Researcher: The target is a protein-tyrosine phosphatase family protein from Planococcaceae, possibly just one domain: MGYDELVKGRIYLGGAADAQEVVDNENIDIVYDVRVNSVQDAEVPACPIVHAAIVERHLADSIEAGATSIKEAYESGRNIFIHCGSGNGRASVMATAVLLELGLANDLESAEQMVKEVRQSANIRPNMHEALEKLYK

The starting design is a 68-residue minibinder: LWRRLRVGETAREIVGRYRVEIKLLKRYPEGYSPYAVRFTALDGSAPPLEVIVPSAEEVDELLAEAAQ

Predicted structure:
């Protein structure tokens, strides 16, 4: 429930309902929404938003594209919030990929463990786990 | 113009009330060719919005919507 801090002061993850709270209470410079078909949402926080959907037909490639974009934002000094609907599925997948892209985890199992430790409700479905294995094993 | 982008290149256009920046992020063998399309309101009314879309056809759709 709520948002969780994955990388101290730099990367947070959660659900769509948490976006306003994290922007109000943390130093978030950019929001990554990894949901499909969410560009039409009526309410957005007062900060830049990137819609980096994890797309069913291109799971591994869309995860990599989003994680690369987040890596570039992180390396430029920006603090990031990553979210999906509930924060437990696609957001956790993207967070896992980002840890690996940044070299903050040494392997996929370690990255998944780090995400699960900060957000115990994280639940990466089998097809998305397979996509992560394709990218990082 | 933007249809001729190379990977990593950015094209800029004015579309409706937006400055639009279009960048080809990568070409993948299985037909995923993600573009980052950033919309900045010319009047400064909102923060930038960026959408990563899987193909040039979806870039066309975003530009058509913005031109309204």
């Amino acid at each position: 429930m709520g948002y969780d801090e994955l990388v101290k002061g730099r990367i947070y993850l959660g659900g769509a309902a948490d976006a306003q709270e994290v922007v109000d209470n943390e130093n978030i410079d950019i929001v990554y929404d990894v949901r499909v078909n969410s560009v039409q949402d009526a309410e957005v926080p007062a900060c830049p938003i990137v819609h980096a959907a994890i797309v069913e037909r291109h799971l591994a490639d869309s995860i990599e594209a989003g994680a690369t974009s987040i890596k570039e934002a992180y390396e430029s000094g920006r603090n990031i919030f990553i979210h999906c609907g509930s924060g437990n599925g696609r957001a956790s997948v993207m967070a896992t990929a980002v840890l690996l892209e940044l070299g903050l985890a040494n392997d996929l199992e370690s990255a998944e463990q780090m995400v699960k430790e900060v957000r115990q409700s994280a639940n990466i479905r089998p097809n998305m786990h397979e996509a992560l294995e394709k990218l990082y094993k | 113009l933007w249809r001729r982008l190379r990977v990593g290149e950015t094209a800029r256009e004015i579309v409706g009330r937006y400055r639009v920046e279009i960048k080809l992020l990568k070409r993948y063998p299985e037909g995923y060719s993600p573009y980052a399309v950033r919309f900045t309101a010319l009047d400064g009314s909102a923060p930038p919005l960026e959408v990563i879309v899987p193909s040039a056809e979806e870039v066309d759709e975003l530009l058509a919507e913005a031109a309204q």

Where do they meet?

Modeller: Every structure and outcome here is a computed prediction, untested by experiment. The site includes the target's I49 to H51 strand, nearby loops, and a helix carrying D61, S62, E64 and A65. The binder's fourth strand pairs with that strand through backbone hydrogen bonds, while binder K26, Y28, Y32 and P34 face the helix. Each candidate is compared with the parent, the best design so far.

Researcher: Does Y28R+I52N, in the binder's second and fourth strands, leave predicted binding unchanged?

Modeller: No, it goes far down. In the parent, Y28 lies against target D61 and E64, and I52 against target V50 and A52. The candidate has no reliable pose. Losing the nonpolar side chain at 52 may hurt, but the substitutions cannot be separated.

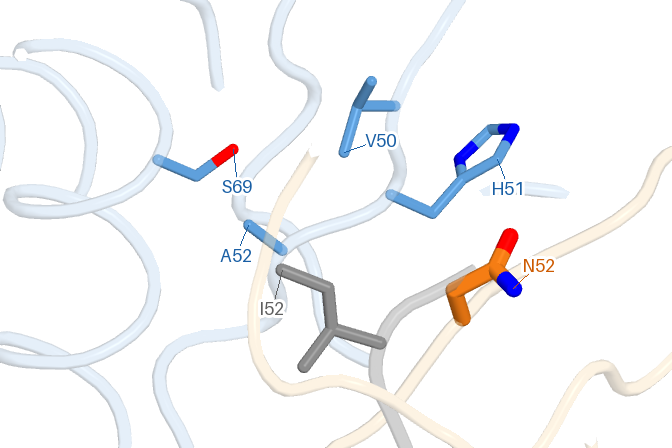
I52N beside target V50, H51, A52 and S69, with the old side chain gray, the new one orange and the target's residues blue. In every panel, a dashed line is a polar contact in that particular model; the text follows the consensus of the predictions, so the two can differ.

Researcher: Up, down or flat: predicted binding after K26H, in the second strand?

Modeller: Far down. K26 forms a salt bridge with target E64, while histidine holds no lasting contact. Being shorter and mostly uncharged, it probably cannot replace lysine at this acidic patch.

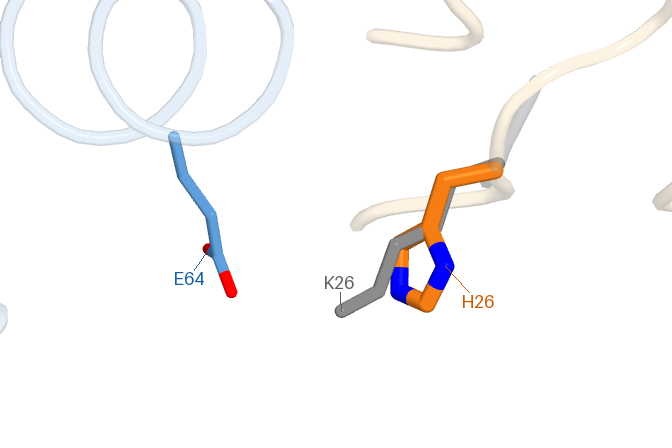
K26H with target E64.

Researcher: How does E50D, in the fourth strand, affect predicted binding?

Modeller: It drops sharply. Binder E50 makes backbone hydrogen bonds with target I49 and H51 and rests against V50. With aspartate, no dependable pose emerges. The charge is the same, so shorter reach or aspartate's poorer fit in strands may be responsible.

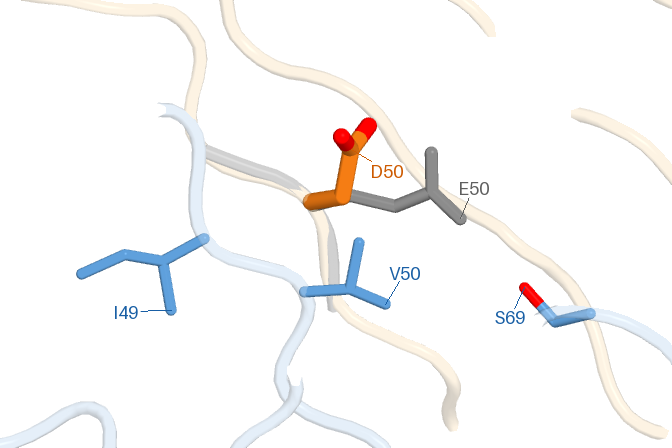
E50D with target I49, V50 and S69.

Researcher: Does Y28S leave modelled binding unchanged?

Modeller: No, it goes down. Tyrosine covers target D61 and E64 and hydrogen-bonds to E64. Serine offers only a hydrogen bond to D61, and binder L49 loses touch with target I49. So small a side chain probably covers too little of the helix.

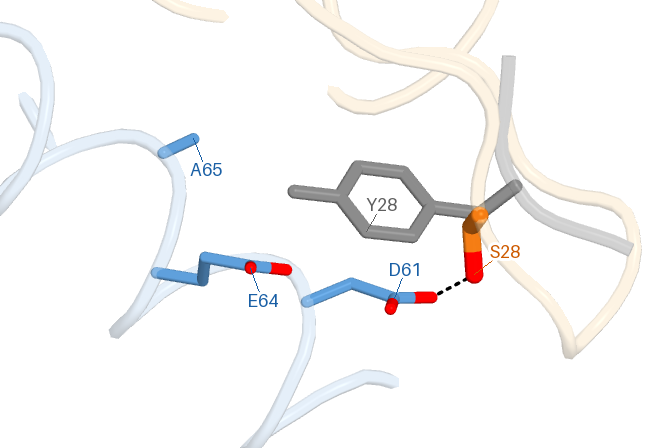
Y28S with target D61, E64 and A65.

Researcher: Up, down or flat for Y28L+I52K?

Modeller: Far down in the prediction, with no trustworthy pose. Leucine cannot make tyrosine's hydrogen bond to target E64, and lysine brings a charge to where I52 meets nonpolar V50 and A52. Either could be costly.

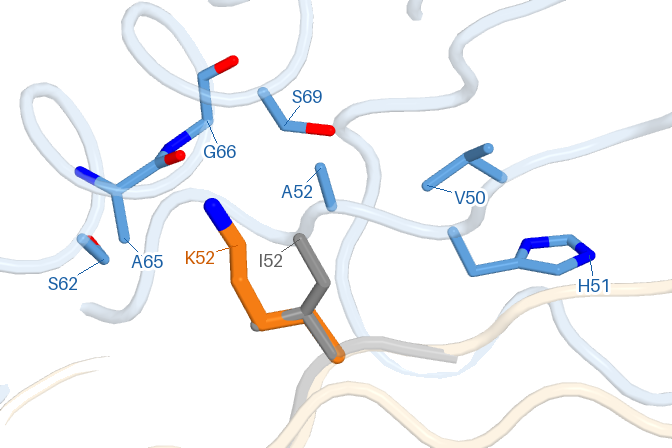
I52K, laid onto the parent's pose, with target V50, H51, A52, S62, A65, G66 and S69.

Researcher: What does Y32K, in the third strand, do to predicted binding?

Modeller: It lowers it. The ring sits against target H58, D61 and S62, whereas lysine only grazes H58 and D61. The binder shifts: its K23 pairs with target E72 and its I52 reaches A65 and S69, but its Y28 and P47 lose contacts. A broad ring seems more useful here than a positive charge.

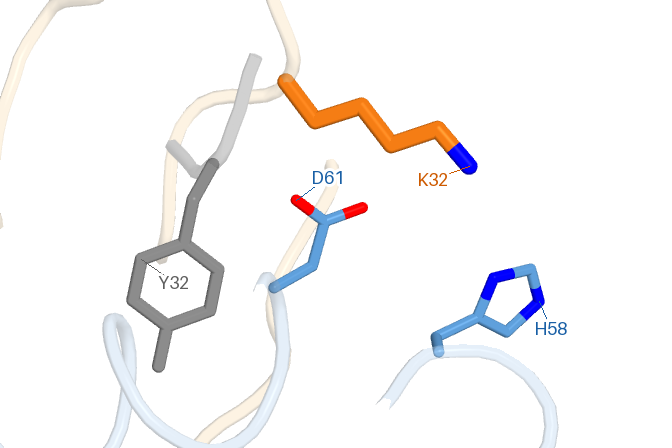
Y32K with target H58 and D61, the old binder laid onto the new pose.

Researcher: Does E30Y, in a binder loop, leave predicted binding unchanged?

Modeller: Yes, essentially. Both side chains merely brush target H58, so this position seems peripheral. The starting design remains the parent.

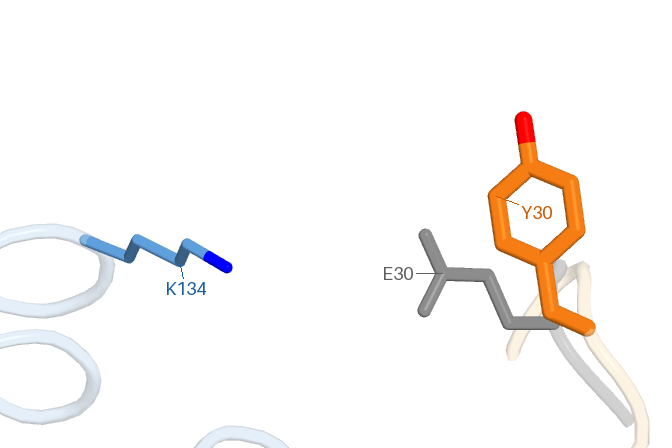
E30Y with target K134.

Researcher: Up, down or flat: modelled binding after P54F, in the loop following the fourth strand?

Modeller: Up. Proline has no lasting contact, while phenylalanine settles against target V55, H58, D61 and S62, and binder I52 gains A65. Binder Y28 loses its hydrogen bond to E64, and Y32 its packing against D61 and S62, but the surface covered by the new ring apparently outweighs that. This becomes the parent.

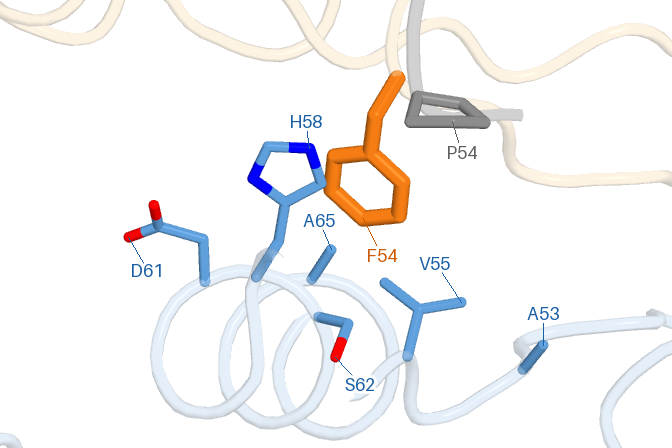
P54F with target A53, V55, H58, D61, S62 and A65.

Researcher: How does E50R affect predicted binding?

Modeller: It falls steeply. The parent's pairing with target I49 and H51 gives way to an uncertain pose. With both a shorter acid and a longer base faring badly, I infer that glutamate's length and charge matter together.

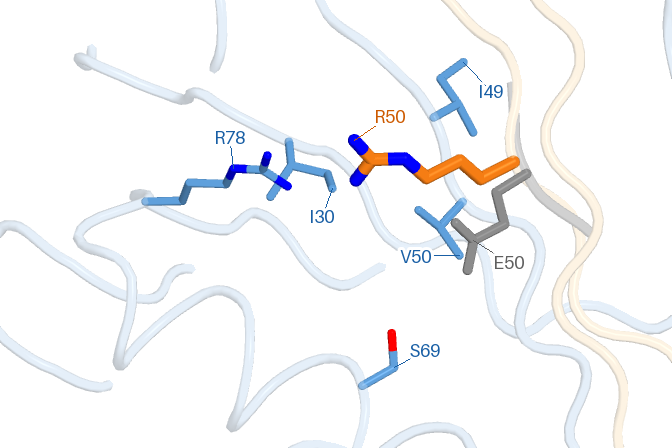
E50R with target I30, I49, V50, S69 and R78.

Researcher: Does Y32L+V51P, in the third and fourth strands, leave predicted binding unchanged?

Modeller: No, it goes down. Leucine keeps target H58 but lacks the hydrogen bond Y32 now makes to D61. Valine contacts target V39 and H51, while proline only skims H51. Binder L49 also loses H51, and I52 loses A65. Proline may distort the strand, though neither substitution is isolated.

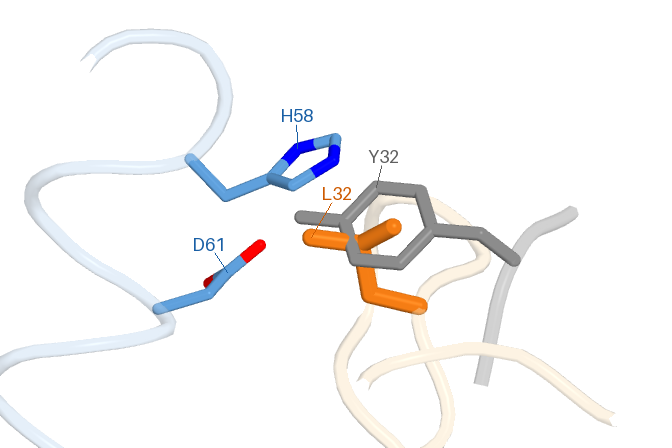
Y32L with target H58 and D61.

Researcher: Up, down or flat for Y28F+E50D?

Modeller: Far down, as modelled. Phenylalanine still meets target D61, and aspartate keeps the strand pairing. However, binder R38 comes close to the like charge of target R78, I52 loses target V50, and F54 loses D61. E50D is the suspect, given its result alone, but Y28F may contribute.

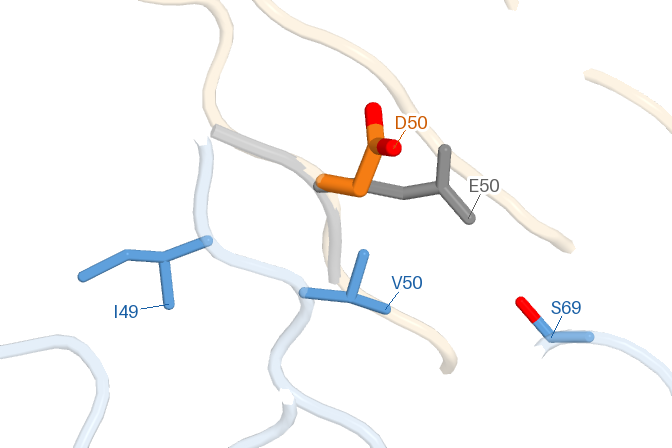
E50D with target I49, V50 and S69.

Researcher: What does P34I, in the third strand, do to predicted binding?

Modeller: It raises it. In this parent P34 has no stable contact, and isoleucine only just reaches target D61. Around it, binder K26 gains a salt bridge and Y28 a hydrogen bond to D61, while F54 loses that residue. Isoleucine suits strands better than proline, so it may help by positioning its neighbours. This is the new parent.

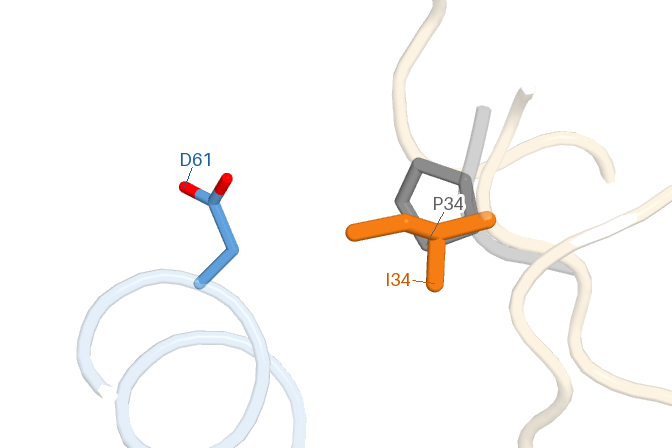
P34I with target D61.

Researcher: Does Y28R on its own leave predicted binding unchanged?

Modeller: No, it goes up, and the substitution is carried forward. Tyrosine's hydrogen bond and packing with target D61 become a salt bridge, plausibly because arginine combines reach with a complementary charge. That casts suspicion on I52N in the earlier pair, although the parent was different.

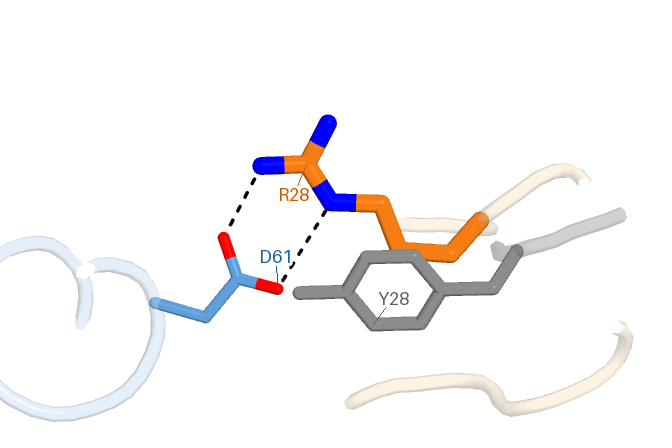
Y28R with target D61.

Researcher: Up, down or flat: predicted binding after L1M+L49K, at the N-terminus and in the fourth strand?

Modeller: About flat, so the parent stays. Binder residue 1 has no regular contact either way. L49 lies against target I49 and H51, while lysine hardly reaches I49. The contacts do not explain why that loss costs so little.

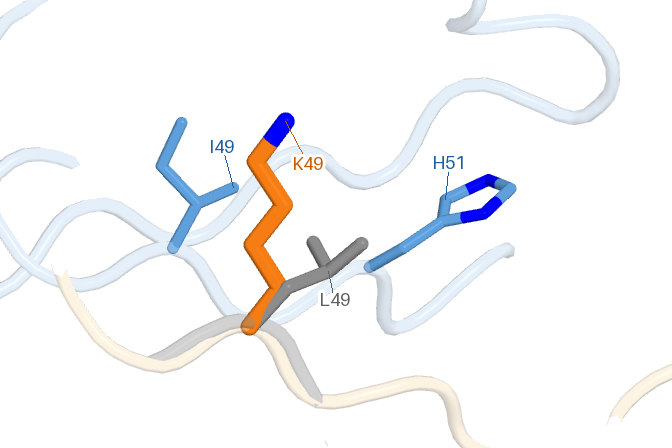
L49K with target I49 and H51.

Researcher: How does E13M+L49M, in the first and fourth strands, affect modelled binding?

Modeller: It improves, and both are kept. Binder residue 13 holds no contact before or after. M49 keeps target I49 and H51 and adds V39, while binder V51 gains V39 and I52 gains V50. Methionine's flexible length may suit this largely nonpolar patch, but an indirect effect of E13M cannot be excluded.

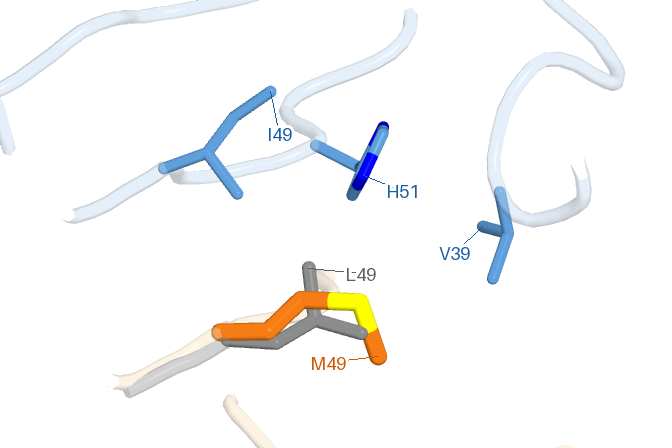
L49M with target V39, I49 and H51.

Researcher: Does M49N+E50Y leave predicted binding unchanged?

Modeller: No, it goes far down. Asparagine trades methionine's packing for a hydrogen bond to target H51. Tyrosine preserves the strand pairing, yet binder K26 loses its salt bridge to D61, and binder P48 and V51 lose target P48 and V39. Whichever substitution is responsible, backbone pairing alone appears insufficient.

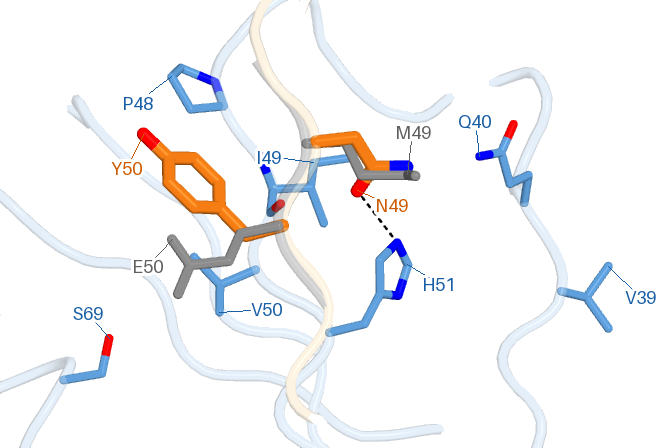
M49N+E50Y with target V39, Q40, P48, I49, V50, H51 and S69.

Researcher: Up, down or flat: predicted binding after I52L?

Modeller: About flat, so isoleucine stays. Leucine loses target V50 but keeps A52, A65 and the backbone hydrogen bond to H51. A similar nonpolar side chain seems to serve about as well.

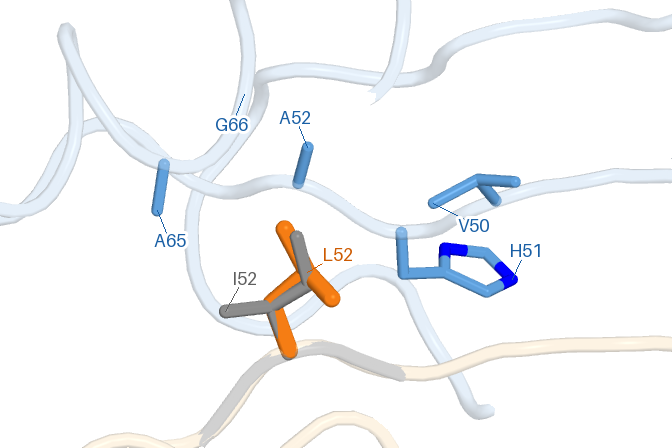
I52L with target V50, H51, A52, A65 and G66.

Researcher: Which design comes out best overall?

Modeller: The one carrying E13M+Y28R+P34I+L49M+P54F, with a confidently modelled interface and far better predicted binding than the start: LWRRLRVGETARMIVGRYRVEIKLLKRRPEGYSIYAVRFTALDGSAPPMEVIVFSAEEVDELLAEAAQ

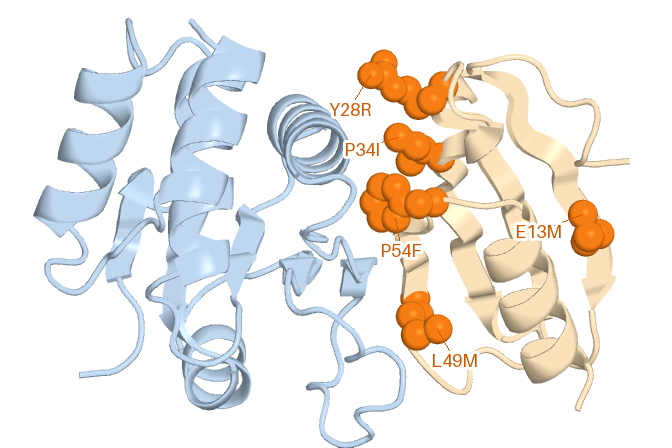
The whole final complex, with the target pale blue, the binder pale orange and the side chains that differ from the start as orange spheres.

Researcher: So what does this target want from a binder?

Modeller: The predictions favor a strand paired with target I49 to H51, using binder residues 48 to 52, with P47 resting on the preceding target loop. They favor glutamate at binder 50, valine at 51, and isoleucine or leucine at 52. Methionine at 49 belongs to the best design, though lysine appears tolerated.

Against the helix, they favor long, positive side chains at binder 26 and 28 for target D61 and E64, supported by isoleucine at 34. Aromatic rings at binder 32 and 54 cover target H58, with Y32 hydrogen-bonding to D61 and F54 reaching V55 and S62.

They argue against replacing binder E50, and against histidine at 26, serine at 28 or lysine at 32. Proline at 51 and polar residues at 52 also look risky, though that evidence comes only from paired substitutions.